Student: The target is the Tetracyclin repressor-like C-terminal domain-containing protein from Streptomyces sp. CS147.

Target sequence: MLDSEGHSLGLDGLGEGDVLVEPLGQTGGDRQQLAAAVRAFHRQASGSAHFARLVSIEAATDSPRLEFLYALIEPVNDAVRPLFDRLAADGTLRPMPWYVFHFLITGSCGLYGQLPLARRLGRPDETNGTAEADLLAGLVLAACFTGEPPASV

Starting minibinder: MSKKLKKLNKEIEENMDDPDAVDFDFIFKIMSEIMELLSETDDDSDEEIEEIAKEARKEYKKKKKELNNKVYLKFYKKLAELYLKALKKK

Backbone model:
């Protein structure tokens, strides 16, 4: 039985080379990058019931699948958490633990995994999900920032 | 199942070298596609899934101080490939 000796494992090559760590494809300072991350999360959640359901419902069970879910989340946390830490330290964000910030960002997206309940609460069938996601992201950012959050682009 | 993995791998390969393409929108999209693969599998593989995730996270933690956009995508691609390989052993 041949092993996979001809296959690149990818993980062996992680971090090799001269490239230093940079923010994920966004220009601007910490404020703009954090807001971009929040808005991107809400946009993705509004377009994928699987994503929304997994983030809110699947994470409620302490199962082997939670370890896999966290493996997906951990690199994003590593990219975003330094932004959060600096902005909290300089007073731009309200003081809170990282996990509180995480759940403020992700909590409202639970509606996209619970559309039958949202409908009973009055959500129209023809709702523009993108506009709704932008509204929710803006409300969460306003709650987290001590001043005016960055405008969406 | 294998079609979705091939689509995911193609999407990563087509964009990983373009710094303007790899932003938070793209990363969350890739995560969503991997989560969809996870949602379509039987619970029979849960213990192996946990082992794969633990091993991938261990290697990620060793390398994370050298992270860049390509490292994020290579990590997600590897995680999906290990997951599919585990399913085939059944």

The structures and binding effects discussed here, however plausible, are all computed rather than measured.

What happens with D23E and L79H in the binder?

Tutor: D23 only grazes target L24, G25 and Q26, while L79 rests against target F68, A71 and L72. The pair is predicted to impair binding severely, leaving no reliable pose. Polar histidine may suit that greasy patch poorly, though either replacement could be responsible. The starting sequence remains the working design.

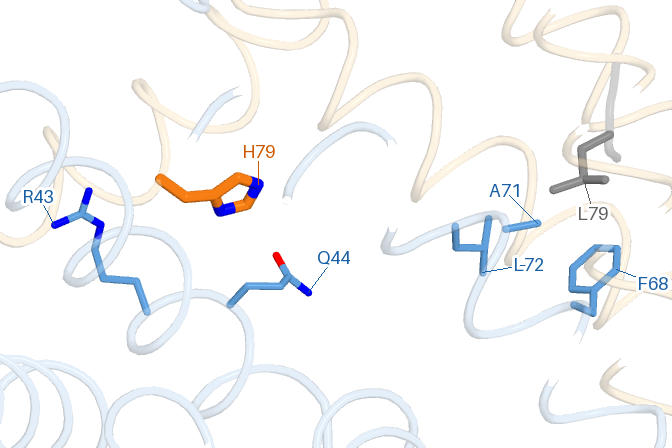
L79H laid onto the earlier pose near target F68, A71 and L72, with the old side chain gray, the new one orange and target residues blue. Only one of the repeated predictions is pictured each time, with dashes for its possible hydrogen bonds; the discussion ignores those that don't recur across predictions.

Student: How about S32A with E36K?

Tutor: S32 hydrogen-bonds to target Q44 and S48 and touches F51; E36 lies against target H50. Computed binding is about level, so neither is kept. Alanine loses the hydrogen bonds but retains the packing, and lysine still meets H50, suggesting some tolerance here.

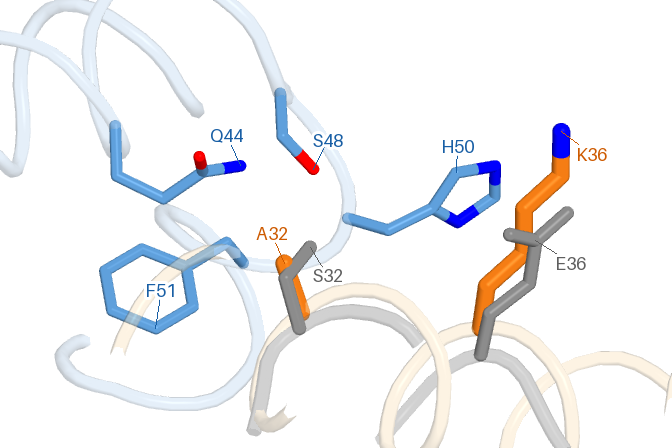
S32A and E36K beside target Q44, S48, H50 and F51.

Student: And I34F?

Tutor: I34, in the binder's second helix, contacts target F68 and L72. This replacement is expected to enhance affinity and enters the working design. Phenylalanine has the same partners, and its broad ring probably covers them more fully, even though binder L79 loses touch with target A71 and L72.

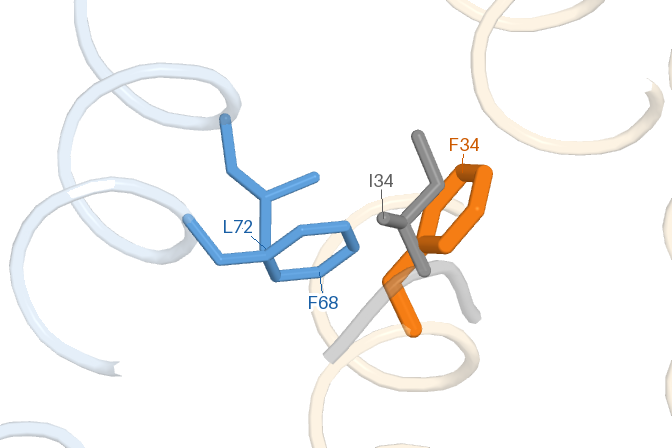
I34F with target F68 and L72.

Student: What does D23Q do?

Tutor: In the working design, this loop aspartate leans on target Q26. The variant underperforms in silico and is dropped. Glutamine gains hydrogen bonds to Q26 and the target's G25 backbone, so the contacts don't explain the loss.

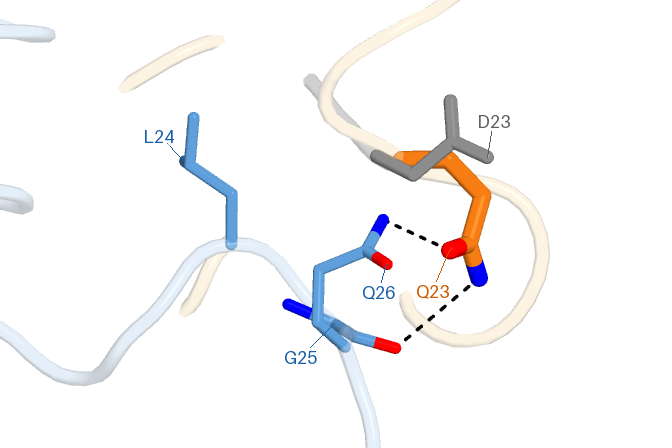
D23Q near target L24, G25 and Q26.

Student: What about D46S?

Tutor: D46, in the third helix, sits against target P64 and R65 and forms a salt bridge with the arginine. Computed binding goes down, so D46 stays. Serine reaches only P64, and losing contact with R65 is the likely cost.

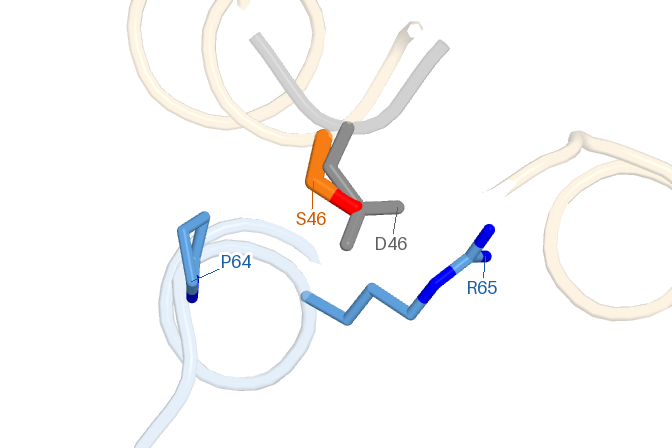
D46S with target P64 and R65.

Student: Suppose we combine I49V and Y60K.

Tutor: I49 touches target F68. Y60 lies along target E74, P75 and D78, hydrogen-bonding to D78. This design is a far poorer predicted binder, with no dependable pose, and is discarded. Valine has less reach, and lysine, despite the nearby acids, lacks tyrosine's flat packing surface. Either could matter.

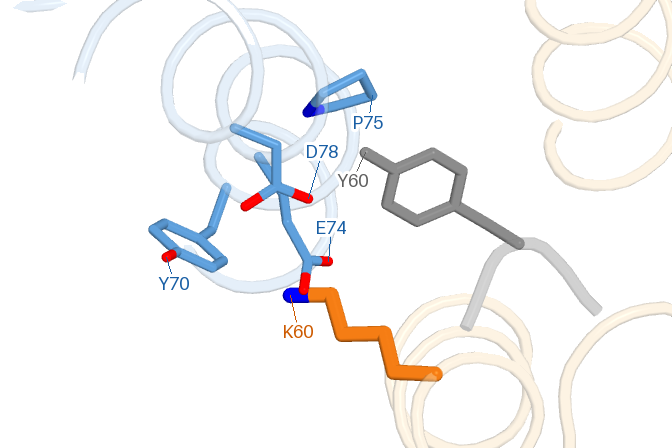
Y60K laid onto the earlier pose near target E74, P75 and D78.

Student: How do F34I and Y76F fare together?

Tutor: F34 covers target F68 and L72. Y76 contacts target L72 and P75 and hydrogen-bonds to the L72 backbone. The combination is expected to reduce affinity and is set aside. Isoleucine keeps the same partners but undoes an earlier gain. F76 loses the hydrogen bond and the P75 contact, which may add to the cost.

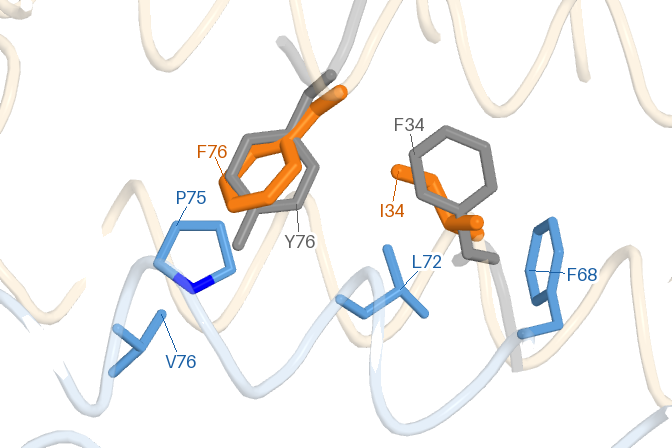
F34I and Y76F among target F68, L72, P75 and V76.

Student: What about F75H?

Tutor: F75, in the fourth helix, rests on target A71 and P75. The histidine version outperforms the working design in silico and takes its place. It still meets P75 and adds a hydrogen bond to the A71 backbone, so a ring with a polar nitrogen seems well suited here.

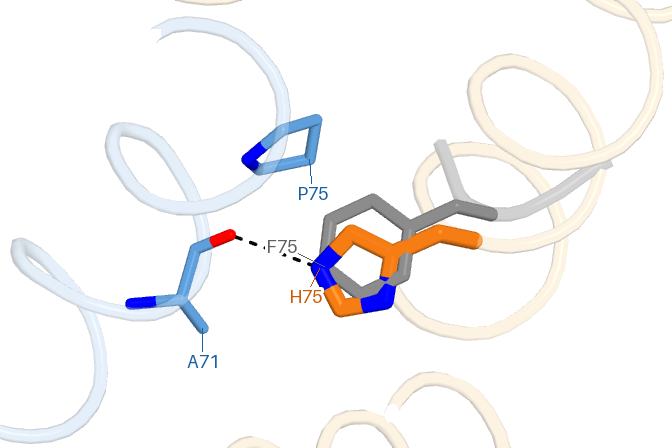
F75H beside target A71 and P75.

Student: And A53I with N68Q?

Tutor: A53 nestles against target E67 and F68; binder N68, in a loop, has no lasting target contact. Computed binding falls sharply and no trustworthy pose emerges, so both are rejected. Branched isoleucine may crowd a space that fits alanine, though its effect isn't isolated.

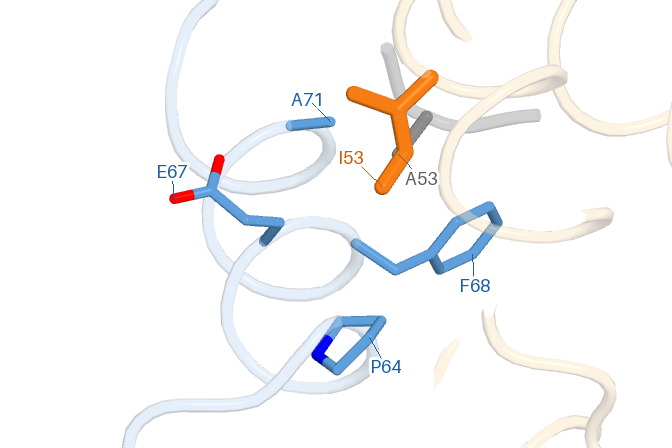
A53I near target P64, E67, F68 and A71.

Student: What comes of F24D and R57K?

Tutor: Binder F24 contacts target L24, Q26, A37 and V80. R57 forms salt bridges with target E67 and E74 and lies across Y70 and A71. Together the replacements are predicted to impair binding greatly, leaving the pose uncertain, and neither is kept. Aspartate puts charge on a mostly nonpolar patch, while lysine may span the acids less well than arginine.

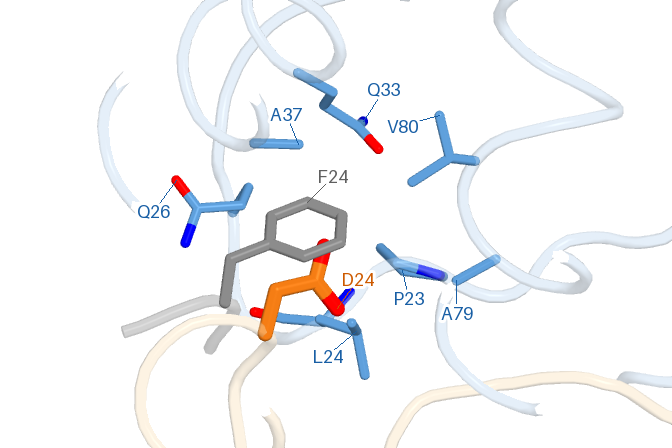
F24D laid onto the earlier pose near target L24, Q26, A37 and V80.

Student: How about F34N with D43E?

Tutor: F34 sits on target F68 and L72, and D43 makes a salt bridge with target R65. This design underperforms badly in silico and is dropped. Asparagine retains only L72, and glutamate hardly reaches R65. Lost hydrophobic cover and lost charge pairing may both contribute.

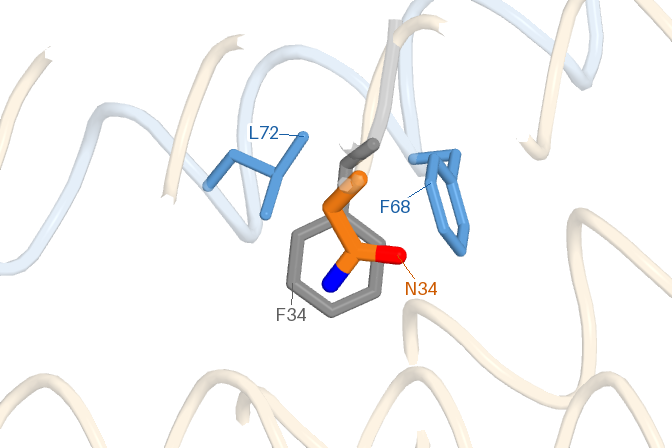
F34N with target F68 and L72.

Student: What does F24Y do?

Tutor: Binder F24 still contacts target L24, Q26, A37 and V80. Predicted affinity is essentially unchanged, and the working design keeps phenylalanine. Tyrosine meets the same residues, suggesting that the ring does the work and the hydroxyl is merely tolerated.

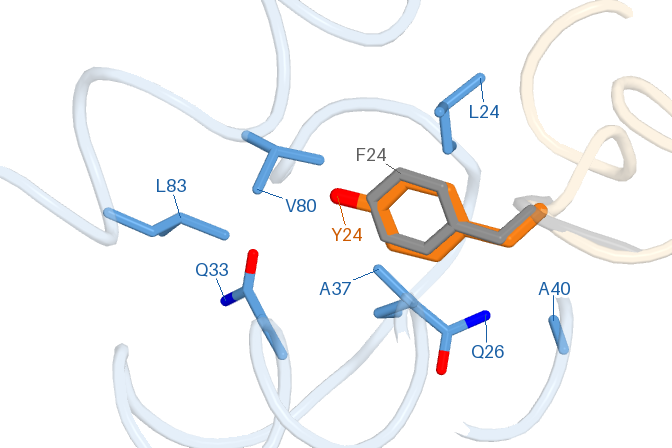
F24Y among target L24, Q26, A37 and V80.

Student: And D46Y?

Tutor: D46 has its salt bridge to target R65, plus packing against R65 and P64. Computed binding holds about steady, so D46 remains. Tyrosine gives up the salt bridge but, unlike serine, still touches both residues. Reaching R65 may matter more than carrying a negative charge.

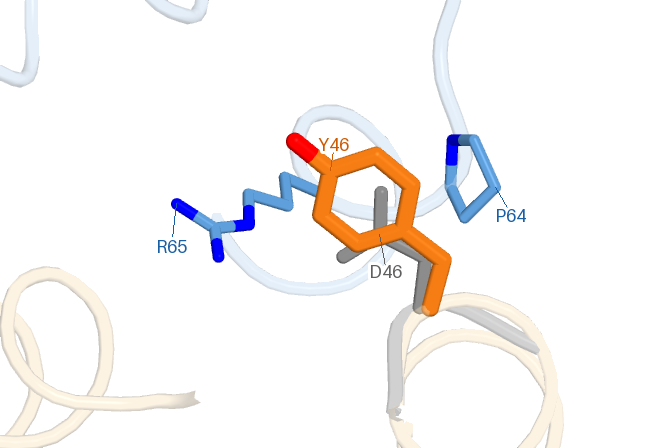
D46Y against target P64 and R65.

Student: What happens with K29E and M35L?

Tutor: K29 just brushes target Q44, while M35 reaches target F51, L54, V55 and L72. The result is a better predicted binder and becomes the working design. E29 remains peripheral, and L35 keeps those partners except V55. Nearby, binder L38 gains contact with target E58 and F68. Less flexible leucine may help seat the helix, but neither replacement can be credited alone.

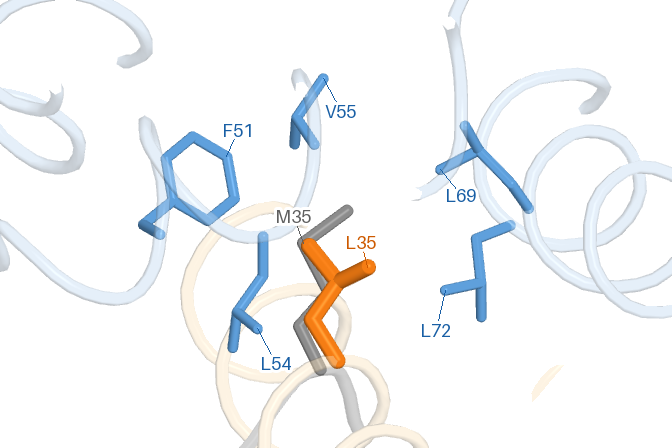
M35L among target F51, L54, V55 and L72.

Student: What about D42E?

Tutor: This loop residue makes a backbone hydrogen bond to target R65. The variant performs much the same in silico and isn't adopted. Glutamate makes only glancing contact with R65, so that bond appears dispensable.

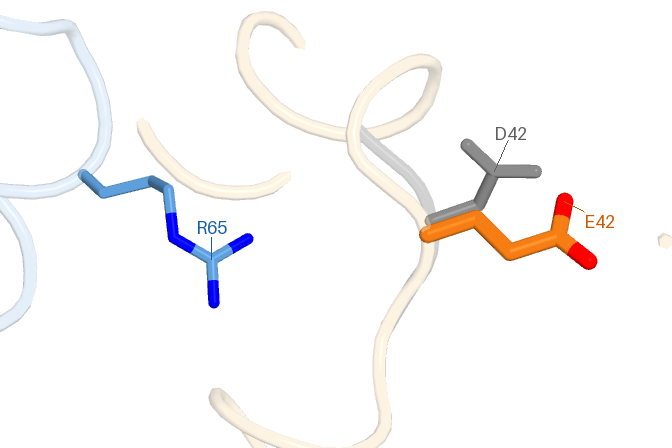
D42E near target R65.

Student: Suppose we make D25R and K54R.

Tutor: D25 forms a salt bridge with target R43, and K54 rests on target E67. The pair is expected to reduce affinity substantially, so it is rejected. The binder shifts position, R25 meets target Q44 instead, and R54 finds no stable partner. Repulsion from R43 is plausible, though K54R may share the blame.

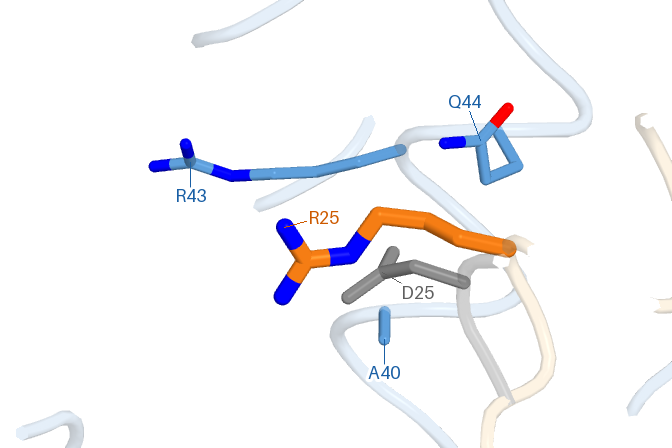
D25R near target A40, R43 and Q44.

Student: How do D25I and L38N fare?

Tutor: D25 pairs with target R43. L38 contacts target E58, R65 and F68, with a backbone hydrogen bond to R65. Computed binding drops steeply, with no credible pose, and the working design stands. Isoleucine cannot form the salt bridge, and asparagine offers less nonpolar surface; both may hurt.

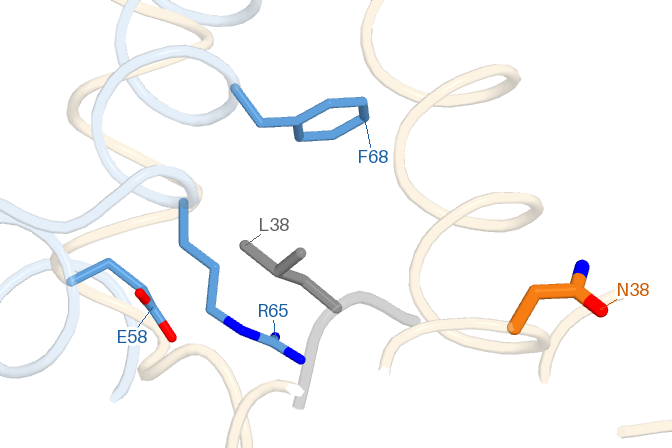
L38N laid onto the earlier pose near target E58, R65 and F68.

Student: And K64F?

Tutor: K64, in a loop, makes a salt bridge with target D78. This replacement is predicted to impair binding heavily and is discarded. No reliable pose remains, but removing a positive charge and putting a greasy ring beside an acid is the likely cause.

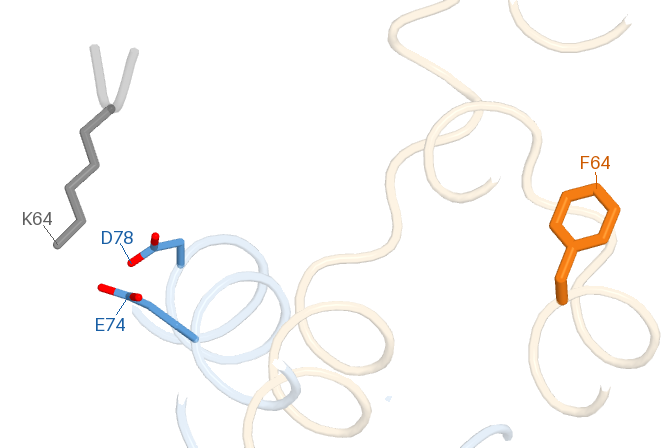
K64F laid onto the earlier pose near target E74 and D78.

Student: Which design is best overall?

Tutor: The one carrying K29E, I34F, M35L and F75H. It is a far better predicted binder than the start, with a confidently modelled interface.

Final sequence: MSKKLKKLNKEIEENMDDPDAVDFDFIFEIMSEFLELLSETDDDSDEEIEEIAKEARKEYKKKKKELNNKVYLKHYKKLAELYLKALKKK

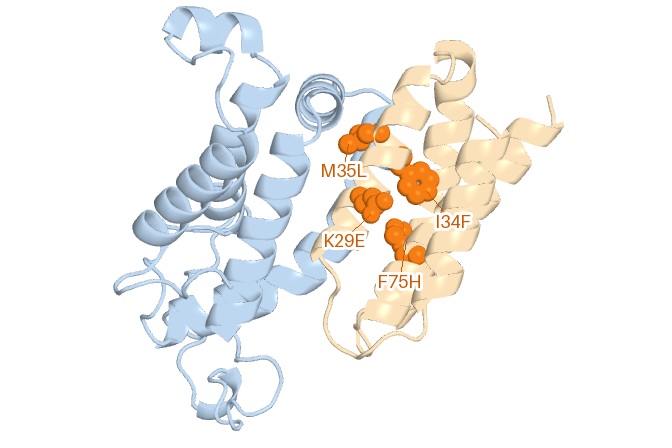
The whole final complex, target pale blue and binder pale orange, with side chains that differ from the start as orange spheres.

Student: So what does this target want from a binder?

Tutor: The predictions favor a hydrophobic center over target F51, L54, F68 and L72, supplied by binder F34, L35, L38 and L79, with the aromatic ring at 34 best supported. Binder F28 and M31 extend that surface, and position 24 takes phenylalanine or tyrosine against target A37 and V80.

They also favor rings that can hydrogen-bond: binder H75 and Y76 to the target backbone, and Y60 to target D78. Around the center, binder D25 and D43 pair with target R43 and R65, R57 with target E67 and E74, and K64 with target D78. Binder position 46 needs to reach target R65, as aspartate or tyrosine does.

Avoid phenylalanine at binder position 64, serine at 46 and glutamine at 23. More tentatively, since these come from paired replacements, the predictions disfavor polar residues at 24, 34, 38 or 79 in place of the hydrophobic ones, extra bulk at 53, and losing the acid at 25.